Interviewer: A phenylalanine sits on a target strand, near the leucines of a helix. This site belongs to a tellurite resistance methyltransferase TehB-like domain-containing protein from Bacillota.

The target sequence is: MGICPANSVQTYLPLFDKQKKRVVLDYGSGNLRNSLYLHTRGFEVIAVDLPGKTQCSSVPGITLVSPDELKTTNLYIDVTLCTFVLNLIDVTKRVSVFETIAKNTMQGGYLLIETKDVTLRELDSLALLQGFARIHNDTGRFTQIVLYQLIFKKQKISRG

The starting minibinder, of 64 residues, is: NEKKEILEKAIKETKKILDKYVEKFFELAEEGDAKNRDEMQRIRKIGKILYRIIKELKKEVKKA

Structure prediction before any mutation:
């Protein structure tokens, strides 16, 4: 029984390479299928999941971080993967996930979502709050695959 | 109770308005985010305000 990366990750890997993206956040990494896939292809990977959720204690070259630790960091992430995460958490927590991801994402960085049980409209609402624009989407019968790009990164100085 | 029903109706109507702004934001982004940047920012600001209003209304529902 092989462990395969998410279909969306495989689909968008050529774009990440073309755009010279290097640093990946694997949000909700689980068994590390996406993390390992990208690590072997030369990406720097930071994997995020709940404490005690994964049996992997460490993998050389992959940094493990909890969601709480991520809330206090200011990383410079090029691409965030969020595959089959949003459908497993409480609806009221989804905005916090997007906030944490956006805080750690570089201007022009990508957010790749693959999920079920979450509408495009709901994803777009969450994305808008953080300044993500939708680049591409593929709505299947049961799943949403959406690629966002952060175009309005928060700045300390605002003009009235 | 009557107060809870009024609050829930207000949330529902505000969500309808938010949905329209969200839809427009992403339509403009697809058309061209560089040329539509100022309008997209204006729409996003309004969308954030609408989202906050919904959040506050939901807090009031919990009190009722």
């Amino acid at each position: 029984m092989g462990i395969c990366p998410a279909n969306s990750v495989q689909t968008y890997l050529p774009l990440f390479d073309k755009q010279k993206k290097r640093v990946v956040l694997d949000y909700g990494s689980g068994n590390l299928r996406n993390s390992l896939y990208l690590h072997t292809r030369g990406f720097e990977v930071i994997a995020v999941d709940l404490p005690g959720k994964t049996q992997c204690s460490s993998v050389p070259g992959i940094t493990l971080v909890s969601p709480d630790e991520l809330k206090t960091t200011n990383l410079y992430i090029d691409v965030t993967l969020c595959t089959f995460v949003l459908n497993l958490i409480d609806v009221t927590k989804r905005v916090s996930v997007f906030e944490t991801i956006a805080k750690n994402t570089m201007q022009g960085g990508y957010l790749l979502i693959e999920t079920k049980d979450v509408t495009l409209r709901e994803l777009d609402s969450l994305a808008l709050l953080q300044g993500f624009a939708r680049i591409h989407n593929d709505t299947g019968r049961f799943t949403q695959i959406v690629l966002y790009q952060l175009i309005f990164k928060k700045q300390k100085i605002s003009r009235g | 109770n009557e107060k809870k029903e009024i609050l829930e109706k207000a949330i529902k109507e505000t969500k309808k308005i938010l949905d329209k702004y969200v839809e427009k934001f992403f339509e403009l982004a697809e058309e061209g985010d560089a040329k539509n940047r100022d309008e997209m920012q204006r729409i996003r600001k309004i969308g954030k305000i609408l989202y906050r209003i919904i959040k506050e209304l939901k807090k009031e529902v919990k009190k009722a």

How do they meet?

Designer: Every structure and outcome here is a computed prediction, not a measurement. On the binder's first helix, Val22, Phe25 and Phe26 gather around target Leu128, and Asp19 forms a salt bridge with target Arg121. On its second, Arg37, Met40, Gln41 and Arg44 surround that phenylalanine, Phe152, while Lys48 and Tyr51 rest on target Leu129.

Interviewer: Would a first step of Arg37Tyr with Arg44His make the binder better?

Designer: Probably not; it looks worse. Tyr37 lies against target Ile151 and Phe152 but loses arginine's hydrogen bond to the Ile151 backbone. His44 keeps the backbone bonds to target Leu128 and Leu129 and adds one to Gly131. This step alone cannot apportion the blame.

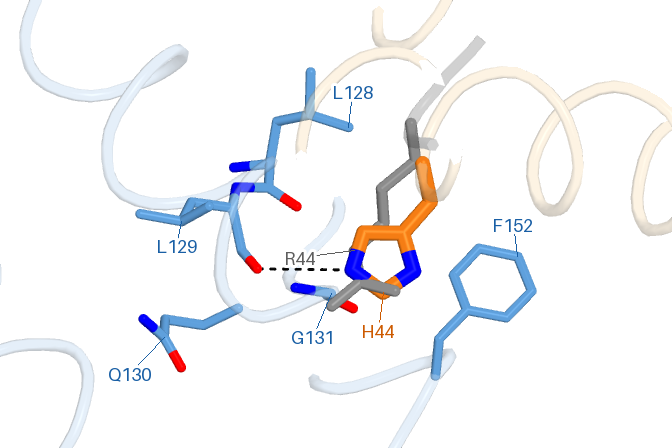
Arg44His beside target Leu128, Leu129, Gly131 and Phe152, with the old side chain gray, the new orange and the target blue. Here and below, any dashes link polar atoms that lie close in one sampled model; the description keeps to bonds found in a majority of the models.

Interviewer: Is binding preserved, improved or reduced following Lys15Gln?

Designer: Preserved, the prediction says. Neither side chain makes lasting contact with the target, and the starting design remains the parent sequence.

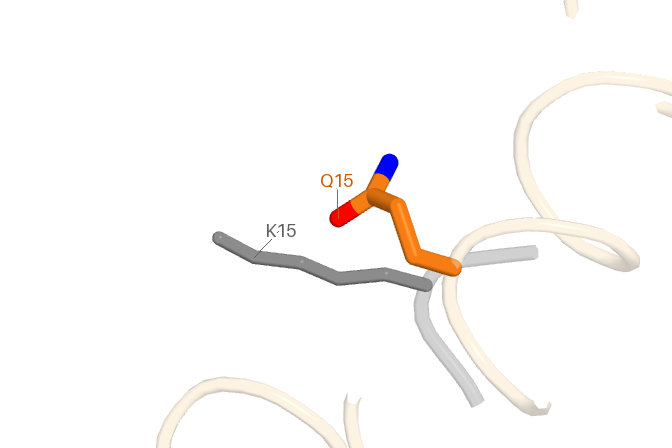
Lys15Gln, with no target residue near enough to draw.

Interviewer: What does Tyr51Ile do to the strength of the complex?

Designer: It is predicted to weaken it greatly. Tyr51 lies across target Val95 and Leu129, and the variant cannot be placed reliably. A short, branched side chain may fail to span that greasy patch.

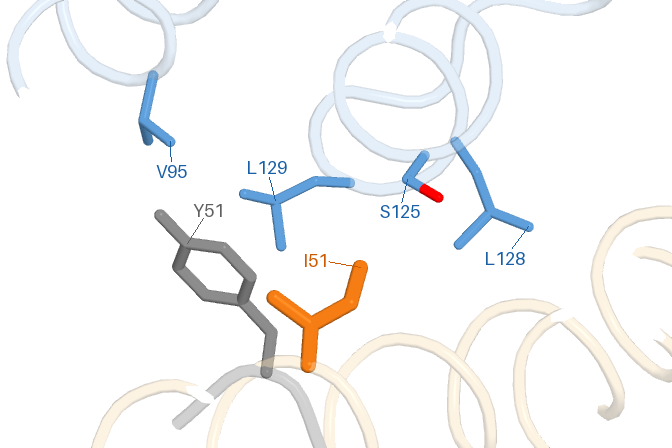
Tyr51Ile near target Val95, Ser125, Leu128 and Leu129.

Interviewer: Is Met40Leu a gain, a loss or neutral for binding?

Designer: A predicted loss. Both side chains touch target Phe152, so the contacts don't explain it. Flexible methionine may simply fit the ring better.

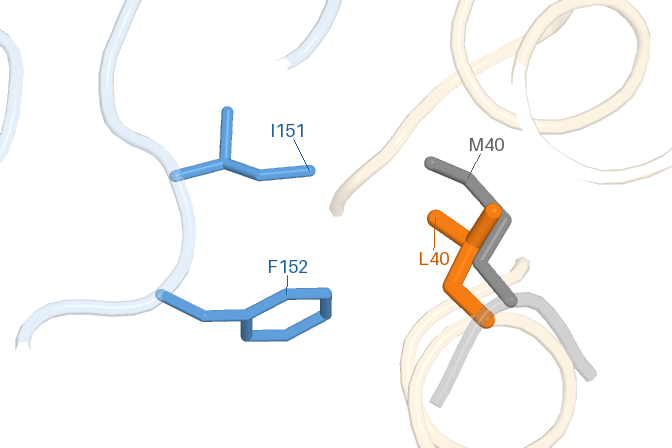
Met40Leu beside target Ile151 and Phe152.

Interviewer: Would Arg37Lys with Arg44Lys improve the binder?

Designer: Probably not; the pair looks worse. Both lysines keep the positive charge and reach target Phe152, but the bonds to the target backbone at Ile151, Leu128 and Leu129 disappear. Charge alone seems insufficient here, though either mutation could be responsible.

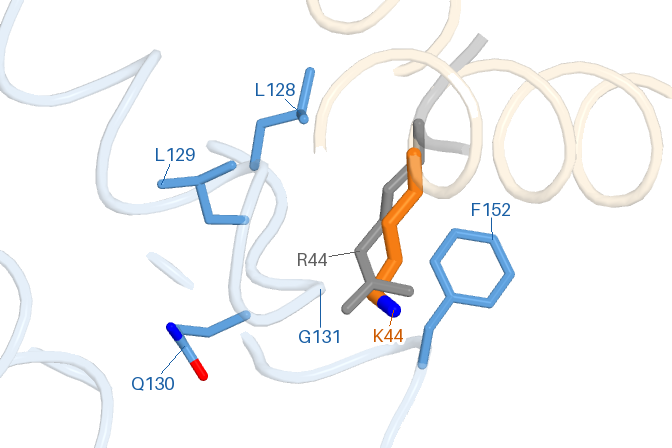
Arg44Lys near target Leu128, Leu129, Gln130, Gly131 and Phe152.

Interviewer: Does Arg37Val preserve, improve or reduce binding?

Designer: It reduces predicted binding. Valine still touches target Phe152, but its side chain cannot hydrogen-bond to the Ile151 backbone. Tyrosine and lysine also lose that bond, suggesting it helps this parent sequence.

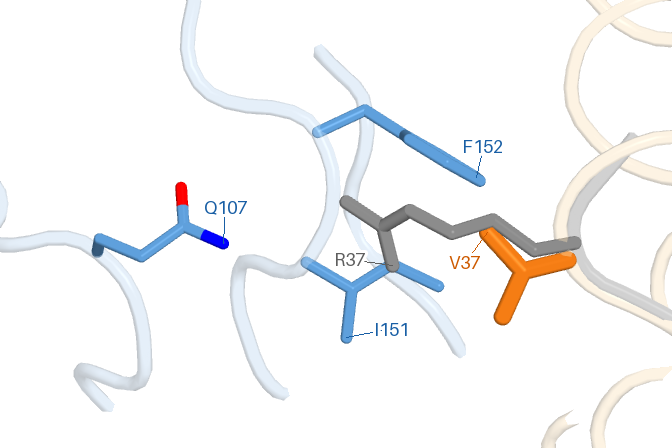
Arg37Val near target Gln107, Ile151 and Phe152.

Interviewer: What does Arg44His alone do to the complex?

Designer: Nothing notable is predicted, so it is not kept. Histidine retains the backbone bond to target Leu128, loses the one to Leu129, and stays against Gly131 and Phe152. That points to Tyr37, alone or in combination, as the first step's problem.

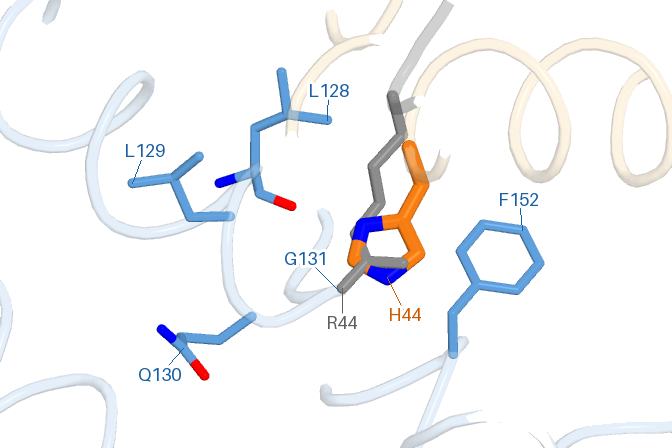
Arg44His beside target Leu128, Gln130, Gly131 and Phe152.

Interviewer: How would you label Arg37Lys with Gln41Glu: gain, loss or neutral?

Designer: A large predicted loss. Both original residues touch target Phe152, with Arg37 also bonding to target Ile151. The variant has no trustworthy placement, and I cannot separate the two effects.

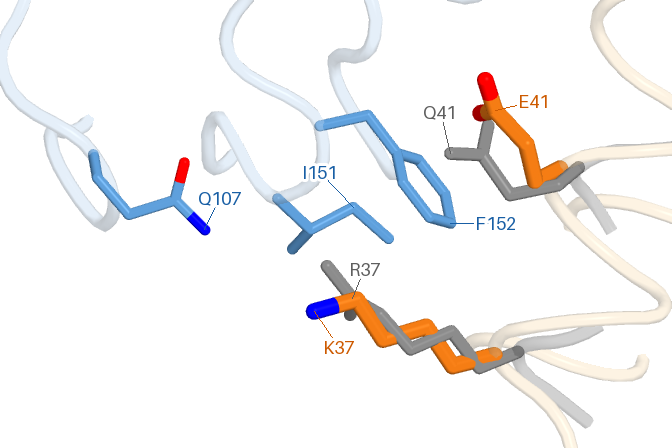
Arg37Lys and Gln41Glu near target Gln107, Ile151 and Phe152.

Interviewer: Would Phe26Arg make a better binder?

Designer: Probably not; it looks far worse. Phe26 nestles among target Asp124, Leu128, Ala133, Arg134 and Tyr148. Arginine keeps only the Arg134 contact, bringing two positive charges together. Lost packing and repulsion probably both contribute.

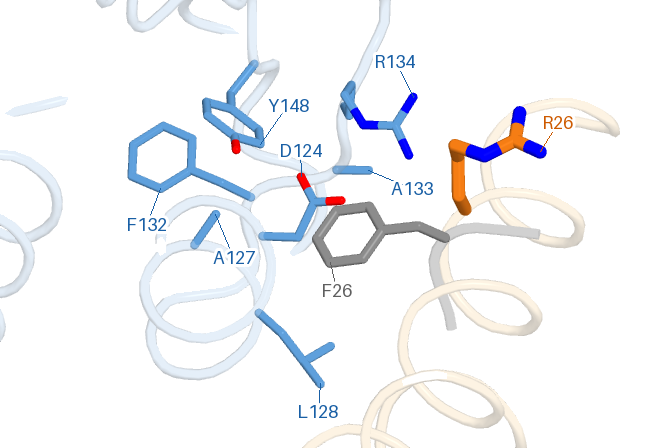
Phe26Arg among target Asp124, Leu128, Ala133, Arg134 and Tyr148.

Interviewer: How does binding fare following Val22Gln with Arg44Tyr?

Designer: It is sharply reduced in the prediction. Val22 normally meets target Asp124, Ser125 and Leu128, while Arg44 bonds to the target backbone. No dependable arrangement emerges for the variant. Polar glutamine against leucine, bulky tyrosine, or both could be the cause.

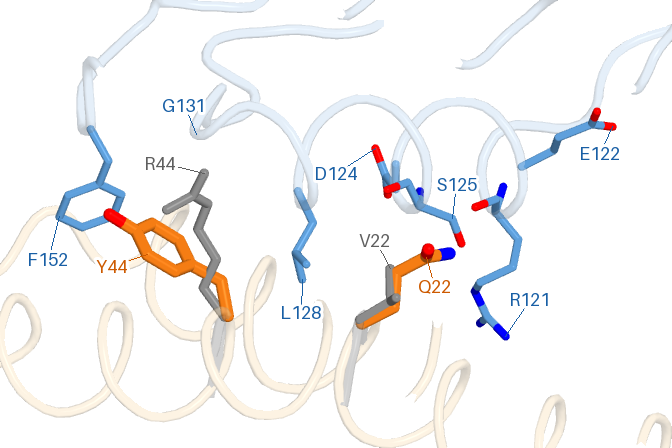
Val22Gln and Arg44Tyr, laid onto the earlier design's pose, near target Asp124, Ser125, Leu128 and Phe152.

Interviewer: What do Lys15Gln and Gln41Glu together do to the complex?

Designer: They are predicted to strengthen it, and both enter the parent sequence. Gln15 now reaches target Arg121, while Glu41 only grazes target Phe152. Binder Tyr51 gains a hydrogen bond to target Glu122, though binder Phe26 loses some packing. Since Lys15Gln alone looks neutral, the gain seems to need Glu41, perhaps through a shift in how the binder sits.

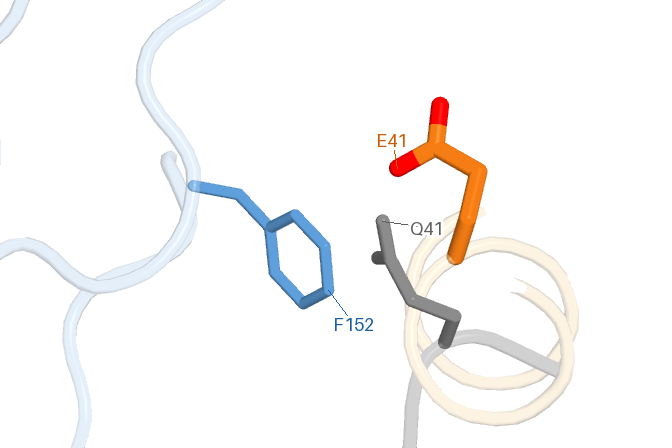
Gln41Glu beside target Phe152.

Interviewer: Is Lys48Asp a gain, a loss or neutral?

Designer: A large computed loss. Lys48 leans on target Leu129, and with aspartate the binder's position becomes uncertain. Lysine's long hydrocarbon stem presumably suits leucine better than a short, charged group does.

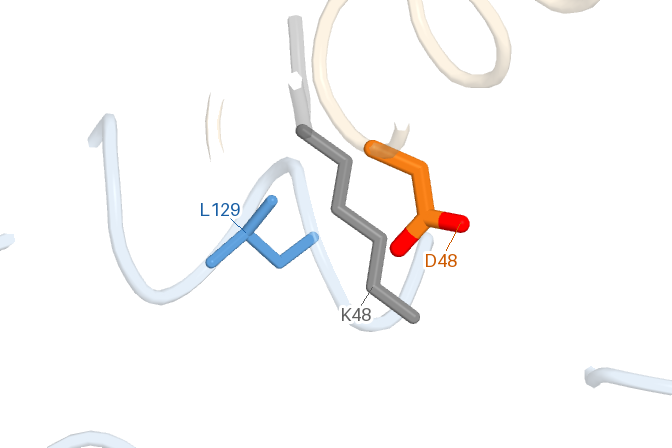
Lys48Asp beside target Leu129.

Interviewer: Would Asp19Ser with Arg37Lys make the binder better?

Designer: Probably not; it looks much worse. In this parent sequence, Asp19 pairs with target Arg121 and Arg37 rests on target Phe152. The variant yields no convincing complex. Serine cannot form the salt bridge, but Lys37 appears in other losing pairs, so either could matter.

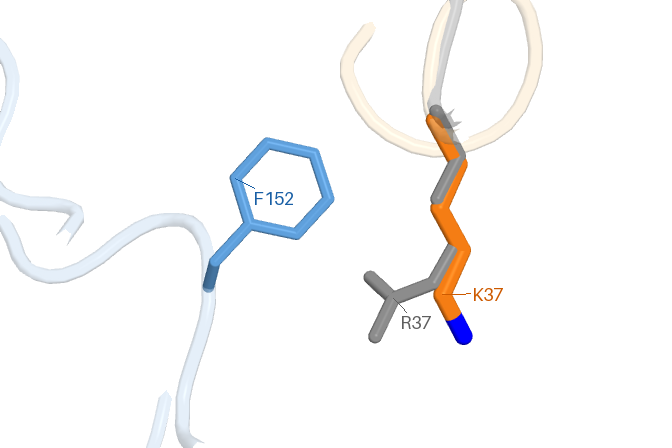
Arg37Lys, laid onto the earlier design's pose, beside target Phe152.

Interviewer: Is binding preserved, improved or reduced following Lys12Glu?

Designer: Improved, by prediction, and the mutation is carried forward. Lys12 has no stable partner, whereas Glu12 forms a salt bridge with target Arg121. Binder Gln15 also gains a hydrogen bond to target Ser125. A second acid facing that arginine plausibly explains the gain.

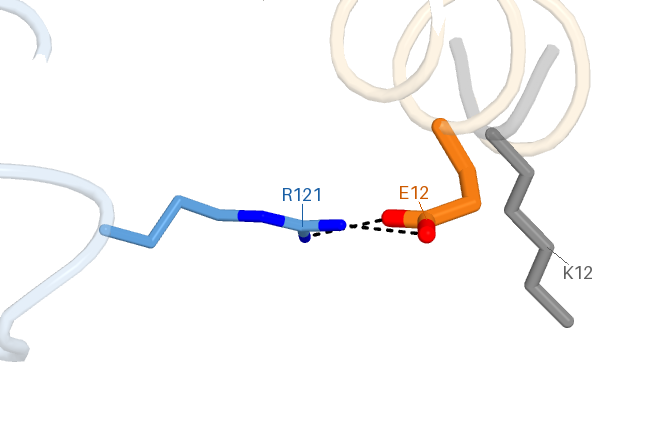
Lys12Glu beside target Arg121.

Interviewer: What do Gln15Lys and Asp19Glu do to the strength of the complex?

Designer: They are expected to weaken it severely. Gln15 touches target Arg121 and bonds to Ser125, while Asp19 pairs with that same arginine. The variant cannot be positioned with confidence. Lysine may repel the arginine, or the longer acid may fit poorly.

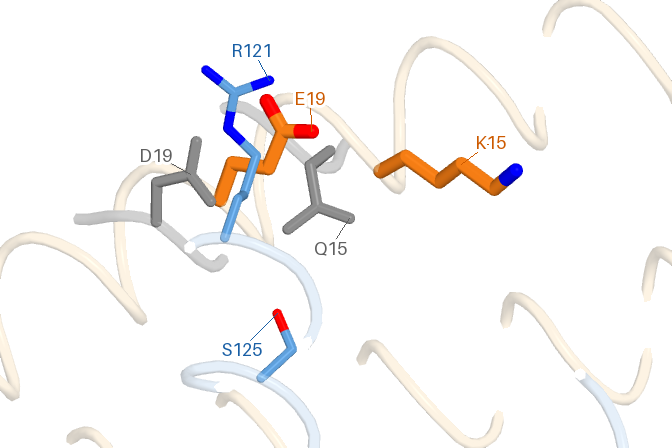
Gln15Lys and Asp19Glu near target Arg121 and Ser125.

Interviewer: Label Arg44Lys on its own: gain, loss or neutral?

Designer: A predicted gain, and it joins the parent sequence. By now Arg44 bonds only to the target's Leu129 backbone and sits near the like charge of target Lys154. Lys44 gives up that bond, avoids the close charge, and lies against target Leu129 and Phe152. Binder Phe25 and Met40 also regain contact with Phe152. Less repulsion and closer packing may explain it. The earlier loss with this mutation involves Arg37Lys too, and a different parent sequence.

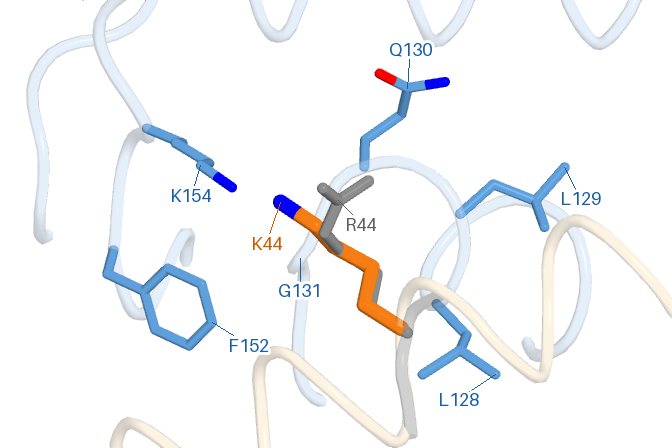
Arg44Lys near target Leu129, Phe152 and Lys154.

Interviewer: Would Glu12Gln improve the binder?

Designer: Probably not; it looks worse, so Glu12 stays. Glutamine loses the salt bridge to target Arg121, and binder Gln15 loses its bond to target Ser125. The two side chains are similar in size, which suggests the charge matters.

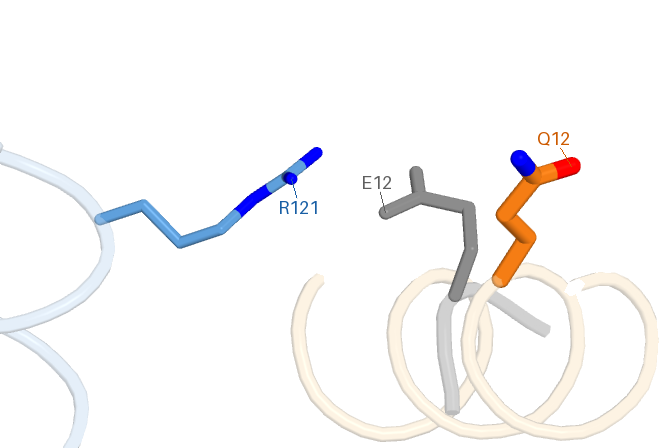
Glu12Gln beside target Arg121.

Interviewer: Which design comes out best overall?

Designer: The one carrying Lys12Glu, Lys15Gln, Gln41Glu and Arg44Lys. It is predicted to be far better than the start, with a confidently modelled interface.

Its sequence is: NEKKEILEKAIEETQKILDKYVEKFFELAEEGDAKNRDEMERIKKIGKILYRIIKELKKEVKKA

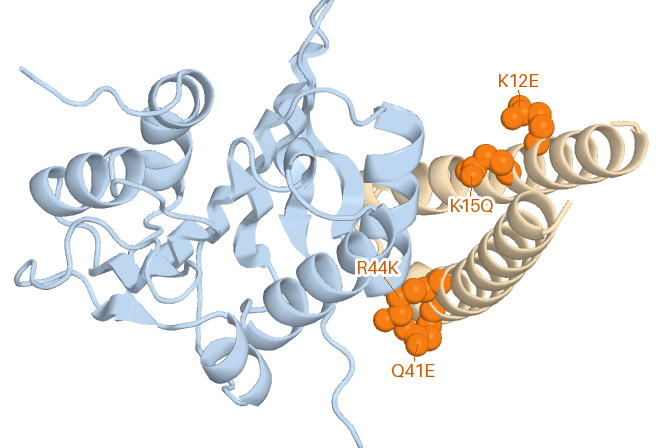
The final complex, with the target pale blue, the binder pale orange and the side chains changed from the start as orange spheres.

Interviewer: So what does this target want from a binder?

Designer: The predictions favor a polar cluster beside a hydrophobic face. Binder positions 12 and 19 suit acids that pair with target Arg121, with glutamine at 15 bonding to target Ser125. Binder Val22 and Phe25 cover target Leu128, an aromatic ring at 26 lies against target Ala133 and Arg134, and tyrosine at 51 spans target Val95 and Leu129. Long, flexible side chains, the binder's Met40, Lys44 and Lys48, complete the packing across target Phe152 and Leu129. Binder Arg37 is worth keeping, since every variant replacing it fares worse, although the final contacts don't show why.

The predictions argue against positive charge close to target Arg121 or Arg134, against arginine crowding target Lys154, and against shortening the binder's side chains at 40, 48 and 51.